The binder, an antibody Fv, covers a surface of loops on pyrimidine utilization protein C from Cupriavidus. The patch combines a stretch near the N terminus with loops from further along the chain, and mixes hydrophobic side chains, charged groups and exposed backbone. All structures and binding effects described here are computed, not measured.

Target sequence: MNAPAPALDLPSSALYSYARRAGQVIYTAGIVAINAEGQTVGVGDAGAQTRHILQSIQSILAAHGVTLADVVSNWIFVKNFDDYAAVNAVYAEFFKAPMPVRYCIRADLVRNDWLVEIASVAHSA

Starting design: VH: EVKLQQSGAELARPGTSVKLSCKASGYTFTLFTIQWIKQRPGQGLEWIGAVNPKFGKARFSQKFKGKATLTADKSSSTAYMQLSSLSSEDSAVYFCARRKDPYWWTKPTGWAYWGQGTSVTVSA VL: DIVMTQSQKFMSTSIGDRVSITCKASQNVGDDVAWYQQKPGQSPKLLIYSATTRNTGVPDRFIGSESGTDFTLTISNMQSEDLADYFCQQLRYSPTAFGAGTKLELK

The two are predicted to dock like this:
Amino acid sequence: MNAPAPALDLPSSALYSYARRAGQVIYTAGIVAINAEGQTVGVGDAGAQTRHILQSIQSILAAHGVTLADVVSNWIFVKNFDDYAAVNAVYAEFFKAPMPVRYCIRADLVRNDWLVEIASVAHSA
Amino acid sequence: EVKLQQSGAELARPGTSVKLSCKASGYTFTLFTIQWIKQRPGQGLEWIGAVNPKFGKARFSQKFKGKATLTADKSSSTAYMQLSSLSSEDSAVYFCARRKDPYWWTKPTGWAYWGQGTSVTVSA
Amino acid sequence: DIVMTQSQKFMSTSIGDRVSITCKASQNVGDDVAWYQQKPGQSPKLLIYSATTRNTGVPDRFIGSESGTDFTLTISNMQSEDLADYFCQQLRYSPTAFGAGTKLELK
């Protein structure tokens, strides 16, 4: 908890939380690249979407006193296989060894312009 | 019913600041971003920025960075816009607004709820 | 930034006429376009969102349509209460942007 979390730029929701703590485990929701207005960030650009998503997860986790270094598992949904390399390039900027475990699959997402969705599980000390 | 009630008209001198308010009622204040819009006399609508009351995040059009500061007070369900270093170009009606649909995951919708507007007059 | 262009600042019309107000986006905004009506001294009123969907309580004579980056608000049977300014707005990209407006006038 050494750096202040940036303010979260995601919309509010009455239907679900962006994170829940269960003991030492913090689960995030599936996060997509949107701003607080519900506008897609980085339309047509999976790398930009991944960056926004991981910055959002970082801020969500910081509110629970943990960092990306505490992430043990990531679920990644990529709409188009052609975007996989761009997603991985940005992902490698945010995660360092020892690496979290990871699922990465191709899937359509709820809105047509979402190219990437990520859910993280973190363990706090 | 959803209602956005704005503060009264402001008369100000150049170089000063004013703080406008937008009090929300009839819905859960923290579930929706409050938008701010400028309209000069006889002219169109110009987006200033928005504040998310739940997380405190504000976003601005580039033109209004440094001019406008947006905040929200959860306890009073009130959004605020402060305009600094006022000049005659700031003389306008200022609106607050909120989007129609509580279900943001569908897509951005139009702004169905508007305050009545606050007139700001900056006179030399 | 995206520009929304309403090329007609004024349009003359008569009661009962079909009138179409146009708005062009400077780039593709999908169907993330809204239309507003504004009368003097009043706040804007949302008429259309998602380019073609009427807001609750908006009469059926207000029709939104789209073709590529061209957006149209049509009033199919113009009424005296429809004399107002009309603005389009794109909501796909930040910053959101409004057209400069079109004023409907009699004659």

Numbering is sequential along each chain rather than following an antibody scheme. Binder residues are marked VH or VL, and unmarked residues belong to the target. Each round is compared with the parent sequence, the highest-scoring design up to that point.

## Round 1: VH 107

The replacement is K to D at position 107 of VH, in CDR-H3, where the lysine only grazes R111. Predicted binding is essentially unchanged, and the parent sequence is kept. The aspartate is just as peripheral, and VH W104 loses contact with Y16. Charge reversal probably matters little because neither side chain engages the arginine closely.

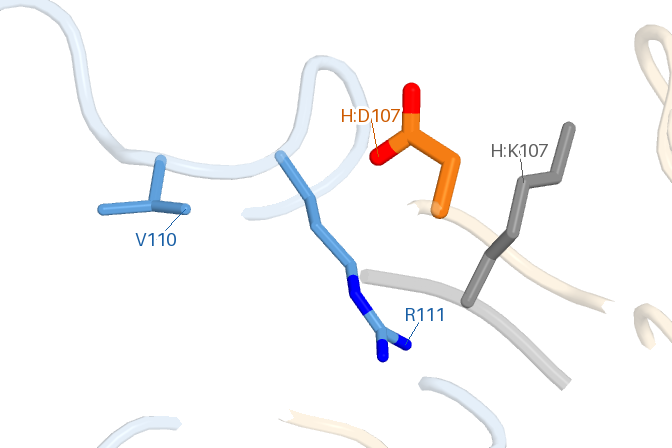
K to D at VH 107 near V110 and R111, with the old side chain gray, the new one orange and target residues blue. Here and below, any dashes link polar atoms that lie close in one sampled model; the text goes by what most predictions agree on, which may be fewer bonds.

## Round 2: VH 33, VH 52 and VL 91

VH receives T to I at position 33 and N to L at position 52, and VL receives L to R at position 91. VH T33 (CDR-H1) hydrogen-bonds to the A36 backbone and touches E37. VH N52 (CDR-H2) bonds to S12 and the L10 backbone and touches A36, while VL L91 (CDR-L3) bonds through its backbone to Q39.

The variant scores far below the parent sequence and is discarded. It cannot be placed reliably on the target. Removing polar groups from VH is a plausible cause, but the replacements cannot be separated.

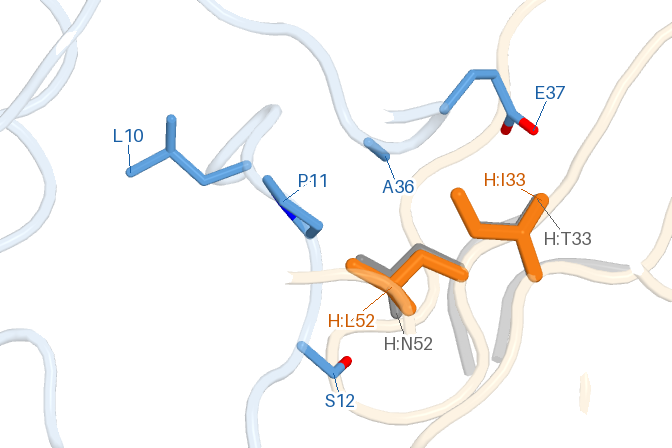
T to I at VH 33 and N to L at VH 52, overlaid on the parent pose near L10, S12, A36 and E37.

## Round 3: VL 92

In CDR-L3, R to Y at position 92 of VL replaces an arginine that forms a salt bridge with D113. Predicted affinity is higher, and the variant becomes the parent sequence. The tyrosine hydrogen-bonds to D113 and lies against both it and V43. It likely gains by adding nonpolar contact while still giving the carboxylate a partner.

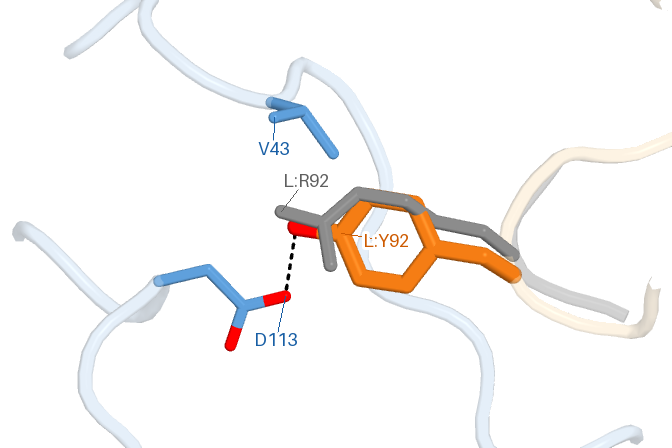
R to Y at VL 92, beside V43 and D113.

## Round 4: VH 33

Here the sole replacement is T to Y at position 33 of VH, whose threonine bonds to the A36 backbone. Predicted binding is much weaker, so the threonine stays. No dependable binding geometry emerges. The site may be too tight for an aromatic ring.

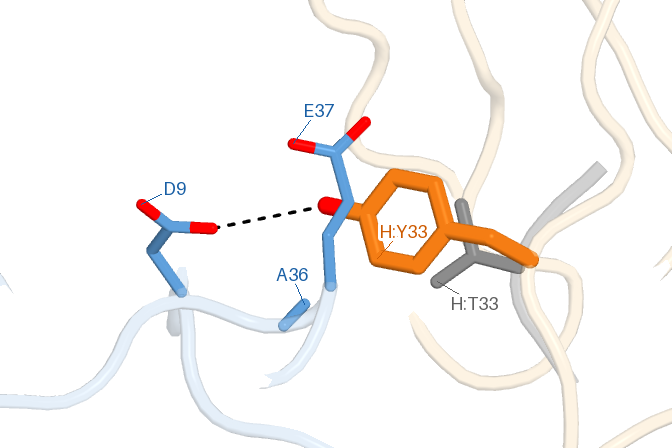
T to Y at VH 33, near D9, A36 and E37.

## Round 5: VH 50

The replacement A to Y at position 50 of VH, in CDR-H2, changes a residue that only brushes E37. This design scores above the parent sequence and takes its place. The tyrosine rests against A36 and E37 and hydrogen-bonds to D9 and the A36 backbone, apparently filling vacant space and linking two target segments.

Its neighbours adjust. VH T33 trades its A36 hydrogen bond for packing, VH R99 gains a bond to the E37 backbone, and VH R59 loses a salt bridge with E37.

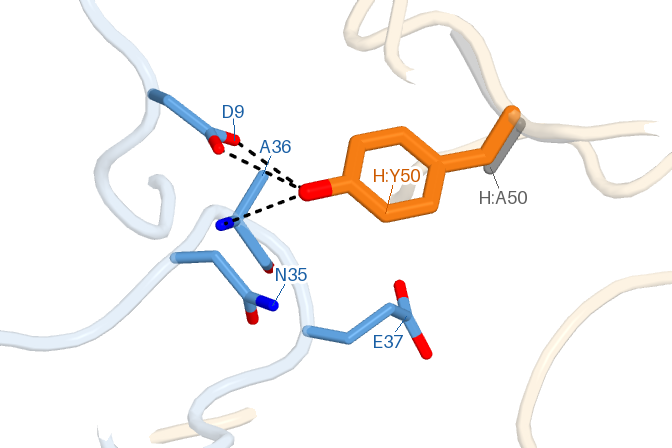
A to Y at VH 50, among D9, N35, A36 and E37.

## Round 6: VH 99

In CDR-H3, R to T at position 99 of VH replaces the arginine bonded to the E37 backbone. Predicted affinity is lower, and the arginine is retained. Threonine, probably too short to reach, makes no persistent contact with the target. VH Y50 also loses its bond to the A36 backbone.

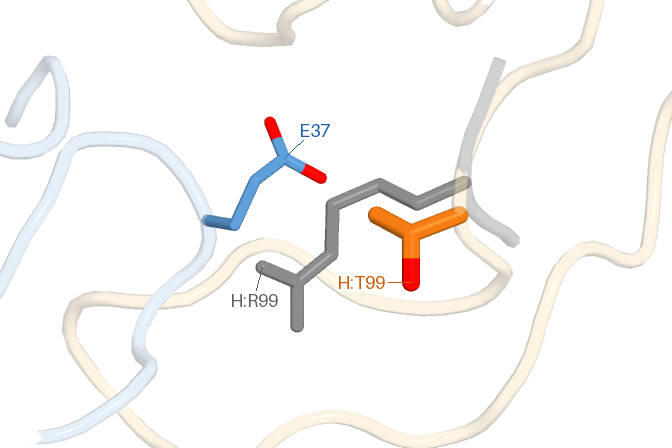
R to T at VH 99, with E37.

## Round 7: VH 50

The replacement is Y to R at position 50 of VH, where tyrosine bonds to D9 and the A36 backbone and lies against A36 and E37. The result scores below the parent sequence and is set aside. Arginine forms a salt bridge with D9 and touches N35 and E37, but it leaves A36, as does VH T33. VH R99 loses its E37 bond. Charge pairing seemingly cannot make up for the ring's fit, even with new contacts from VH R59 to D9 and VH W104 to W114.

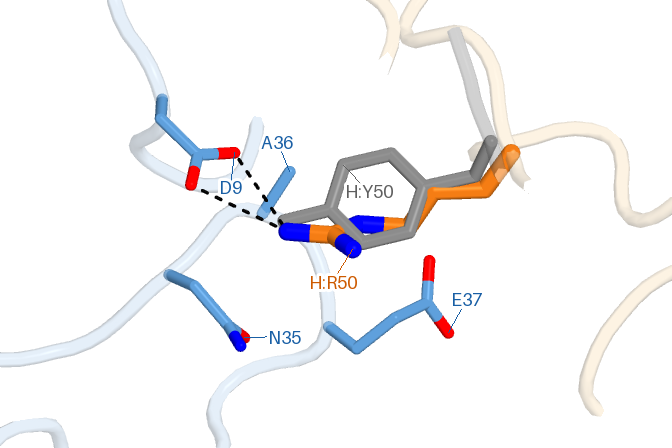
Y to R at VH 50, with D9, N35, A36 and E37.

## Round 8: VH 50

With Y to F at position 50 of VH, the ring against A36 and E37 sheds the hydroxyl that bonds to D9 and the A36 backbone. Predicted binding is weaker, and the parent sequence stands. Phenylalanine preserves the packing but neither hydrogen bond, which suggests that the hydroxyl itself contributes.

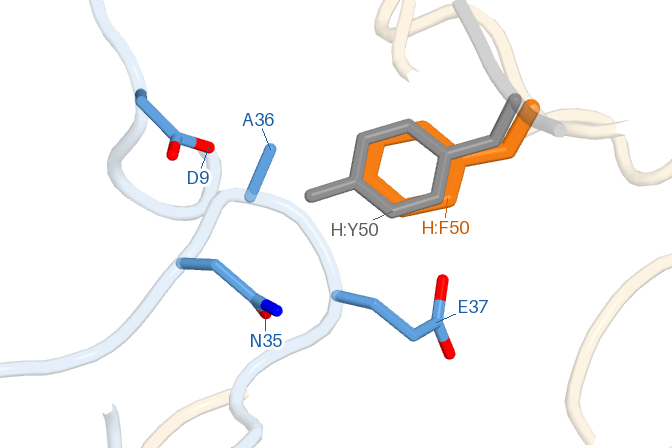
Y to F at VH 50, near D9, A36 and E37.

## Round 9: VH 35

In CDR-H1, Q to V at position 35 of VH replaces a glutamine hydrogen-bonded to E37. The variant scores about level with the parent sequence, which is kept. Valine rests against E37, and VH W111 gains a bond to that glutamate, perhaps compensating. Bonds from VH R99 to the E37 backbone and from VL Y92 to D113 disappear without evident net cost.

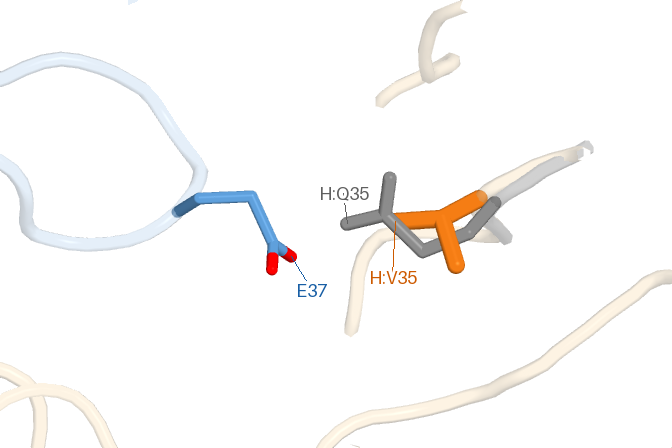
Q to V at VH 35, beside E37.

## Round 10: VH 35

The same glutamine, bonded to E37, undergoes Q to R at position 35 of VH. Predicted affinity hardly moves, and glutamine remains. Arginine forms a salt bridge with E37, and VH W104 gains contacts with R111 and W114. However, VH T33 loses its packing against E37, and VH Y50 and VH R99 lose their bonds to target backbone. Gains and losses appear to cancel.

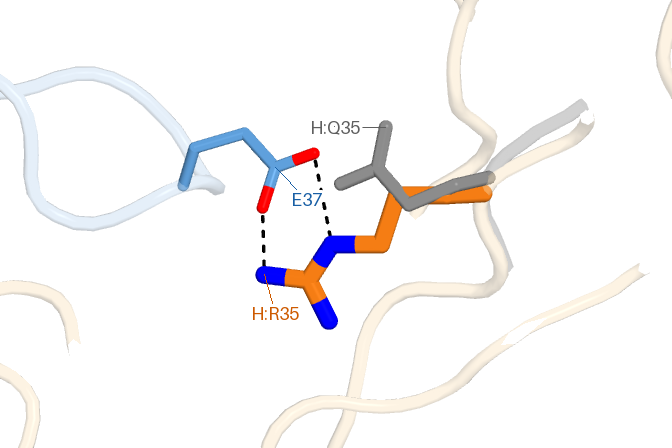
Q to R at VH 35, beside E37.

## Round 11: VH 33, 50 and 99

VH receives T to F at position 33, Y to T at position 50 and R to H at position 99. All three original residues contact E37; VH T33 and VH Y50 also touch A36, and the latter bonds to D9. Predicted binding is far weaker, and none is adopted. The variant's placement is uncertain. Trouble with a ring at VH 33 would fit round 4, but any of these replacements could contribute.

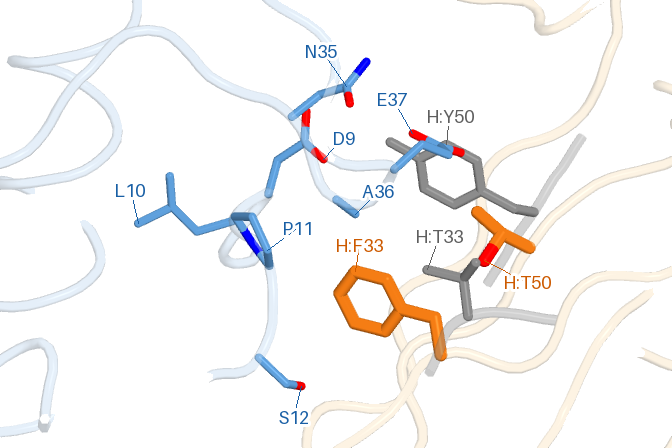
T to F at VH 33 and Y to T at VH 50, near D9, A36 and E37.

## Round 12: VH 50

Next comes Y to H at position 50 of VH, again replacing the tyrosine that spans D9, A36 and E37. It scores far below the parent sequence and is dropped. Histidine contacts only E37, and VH R99 loses its E37 bond, although VH W104 gains contact with W114. The smaller ring probably supplies neither the reach nor the packing of tyrosine.

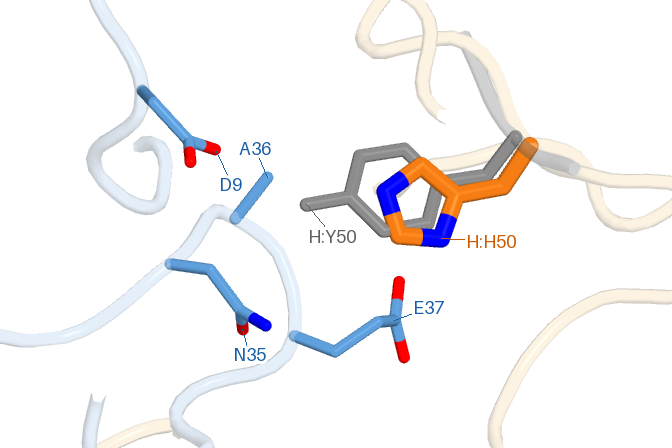
Y to H at VH 50, with D9, N35, A36 and E37.

## Round 13: VL 96

In CDR-L3, T to Y at position 96 of VL changes a residue with no lasting target contact. Predicted affinity is much lower, so threonine stays. The model yields no trustworthy complex, and contacts do not explain the loss. A large ring might disturb the loop or its packing with VH.

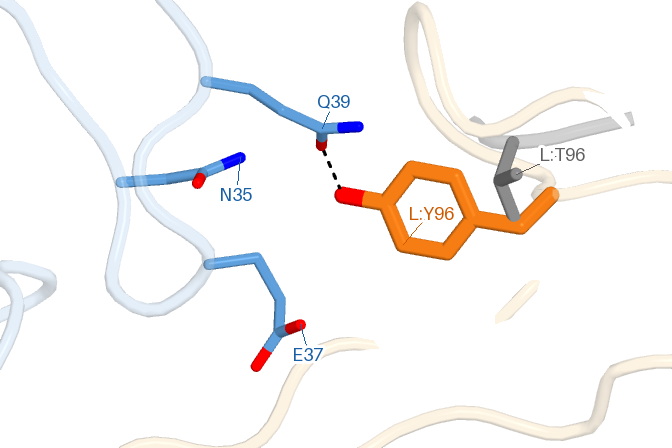
T to Y at VL 96, near N35, E37 and Q39.

## Round 14: VH 50, 52 and 57

CDR-H2 of VH receives Y to Q at position 50, N to R at position 52 and K to R at position 57. VH Y50 spans D9, A36 and E37, VH N52 bonds to the L10 backbone and touches A36, and VH K57 lies along L8 and D9. The combination scores far below the parent sequence and is not kept. Its binding mode is unresolved. Losing the tyrosine likely contributes, but the individual effects are unknown.

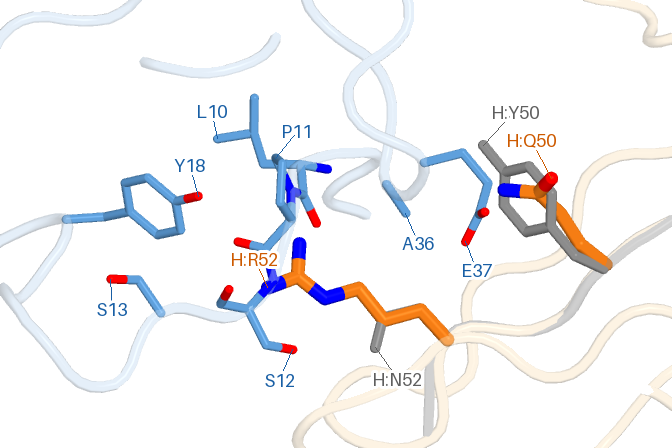
Y to Q at VH 50 and N to R at VH 52, overlaid on the parent pose near L10, S12, A36 and E37.

## Round 15: VH 55, VH 59 and VL 94

The replacements are F to M at position 55 and R to S at position 59 of VH, with S to L at position 94 of VL. In CDR-H2, VH F55 sits against L8 and Y18, and VH R59 forms a salt bridge with D9. VL S94, in CDR-L3, skims N35 and Q39.

Predicted binding is much weaker, and the parent sequence is unchanged. The methionine keeps only L8, the serine disengages, and the leucine meets Q39. VH K57 loses L8, while VH Y50 and VH R99 lose their bonds to target backbone. A looser hold on the N-terminal stretch may be responsible, though no replacement is isolated.

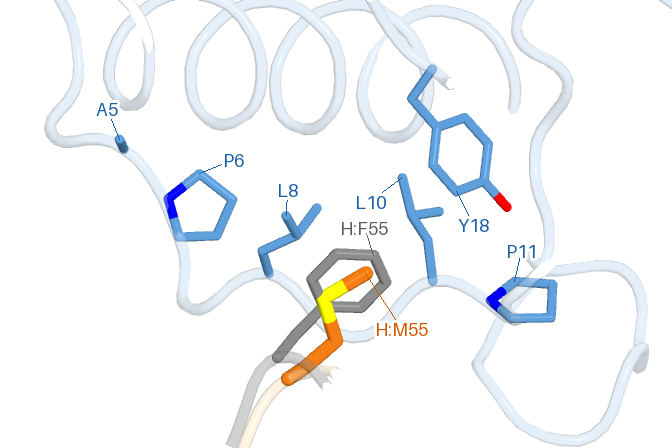
F to M at VH 55, near L8, L10, P11 and Y18.

## Round 16: VH 59

R to P at position 59 of VH replaces the arginine paired with D9. Predicted affinity is lower, and the arginine is kept. Proline scarcely reaches D9, and VH Y50 loses its A36 backbone bond, although VH R99 gains a salt bridge with E37. The cost may reflect the lost D9 pairing, proline's backbone constraints, or both.

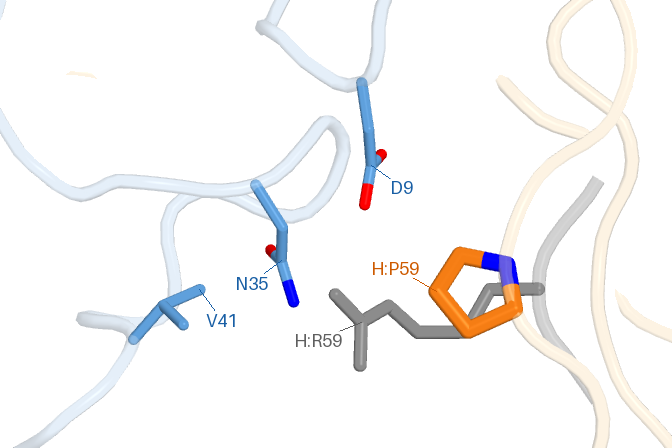
R to P at VH 59, with D9, N35 and V41.

## Round 17: VH 104, VH 108 and VL 93

VH receives W to E at position 104 and P to L at position 108, both in CDR-H3, and VL receives Y to F at position 93 in CDR-L3. VH W104 covers S13, A14 and L15, and VH P108 touches G38 and Q39. VL Y93 lies against V43 and bonds through its backbone to Q39.

The variant scores above the parent sequence, and all three replacements are carried forward. The glutamate hydrogen-bonds to S13 and the A14 backbone while still touching S13 and L15. The leucine and phenylalanine preserve their predecessors' contacts. A better polar match to this loop is a plausible reason, but the gain can only be assigned to the set.

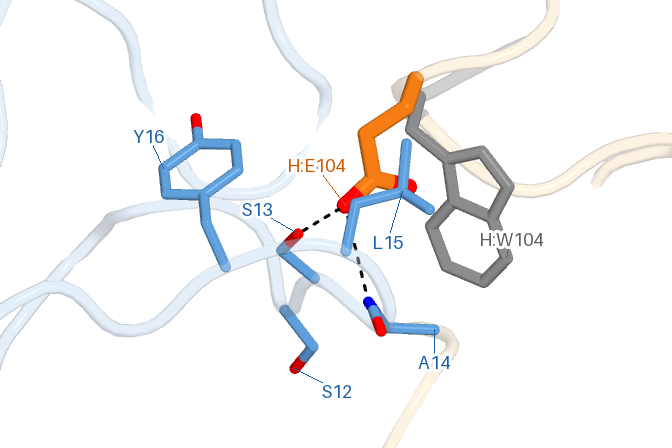
W to E at VH 104, beside S12, S13, A14, L15 and Y16.

## What the target wants from a binder

The best design combines VH Y50, VH E104, VH L108, VL Y92 and VL F93. It scores far above the starting design, and its interface is predicted with confidence.

Final design: VH: EVKLQQSGAELARPGTSVKLSCKASGYTFTLFTIQWIKQRPGQGLEWIGYVNPKFGKARFSQKFKGKATLTADKSSSTAYMQLSSLSSEDSAVYFCARRKDPYEWTKLTGWAYWGQGTSVTVSA VL: DIVMTQSQKFMSTSIGDRVSITCKASQNVGDDVAWYQQKPGQSPKLLIYSATTRNTGVPDRFIGSESGTDFTLTISNMQSEDLADYFCQQLYFSPTAFGAGTKLELK

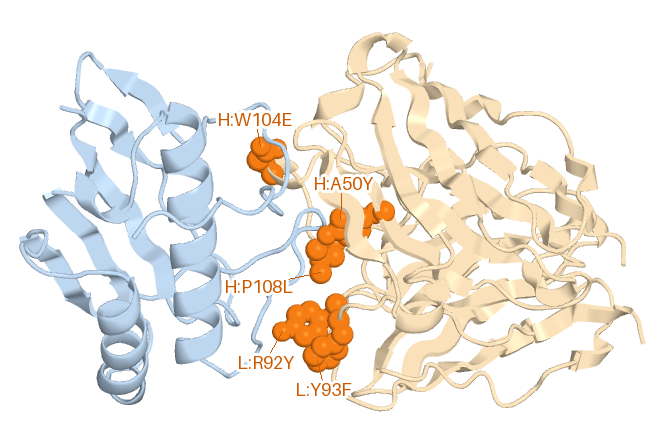
The final complex, with the target pale blue, the binder pale orange and side chains that differ from the start as orange spheres.

The predictions favor tyrosines that both pack and hydrogen-bond: VH Y50 between D9, A36 and E37, and VL Y92 against V43 and D113. Arginine scores lower at both positions despite forming salt bridges. Around D9 and E37, the predictions favor a small threonine at VH 33 and the existing arginines at VH 59 and VH 99. VH 35 and VH 107 tolerate the alternatives tried.

Support is less direct for the polar VH N52 at L10 and S12, and the aromatic VH F55 at L8 and Y18, since both are replaced only in combinations. The same caution applies to the favored set of a hydrogen-bond acceptor at VH 104 and nonpolar side chains at VH 108 and VL 93. VH Y103, against P11, I34 and G38, and VH W105, against L15, also carry the modelled interface but are untested.

The predictions argue against bulky rings at VH 33 or VL 96, against giving up either the ring or the hydroxyl at VH 50, and against adding a salt bridge at the expense of existing packing and hydrogen bonds.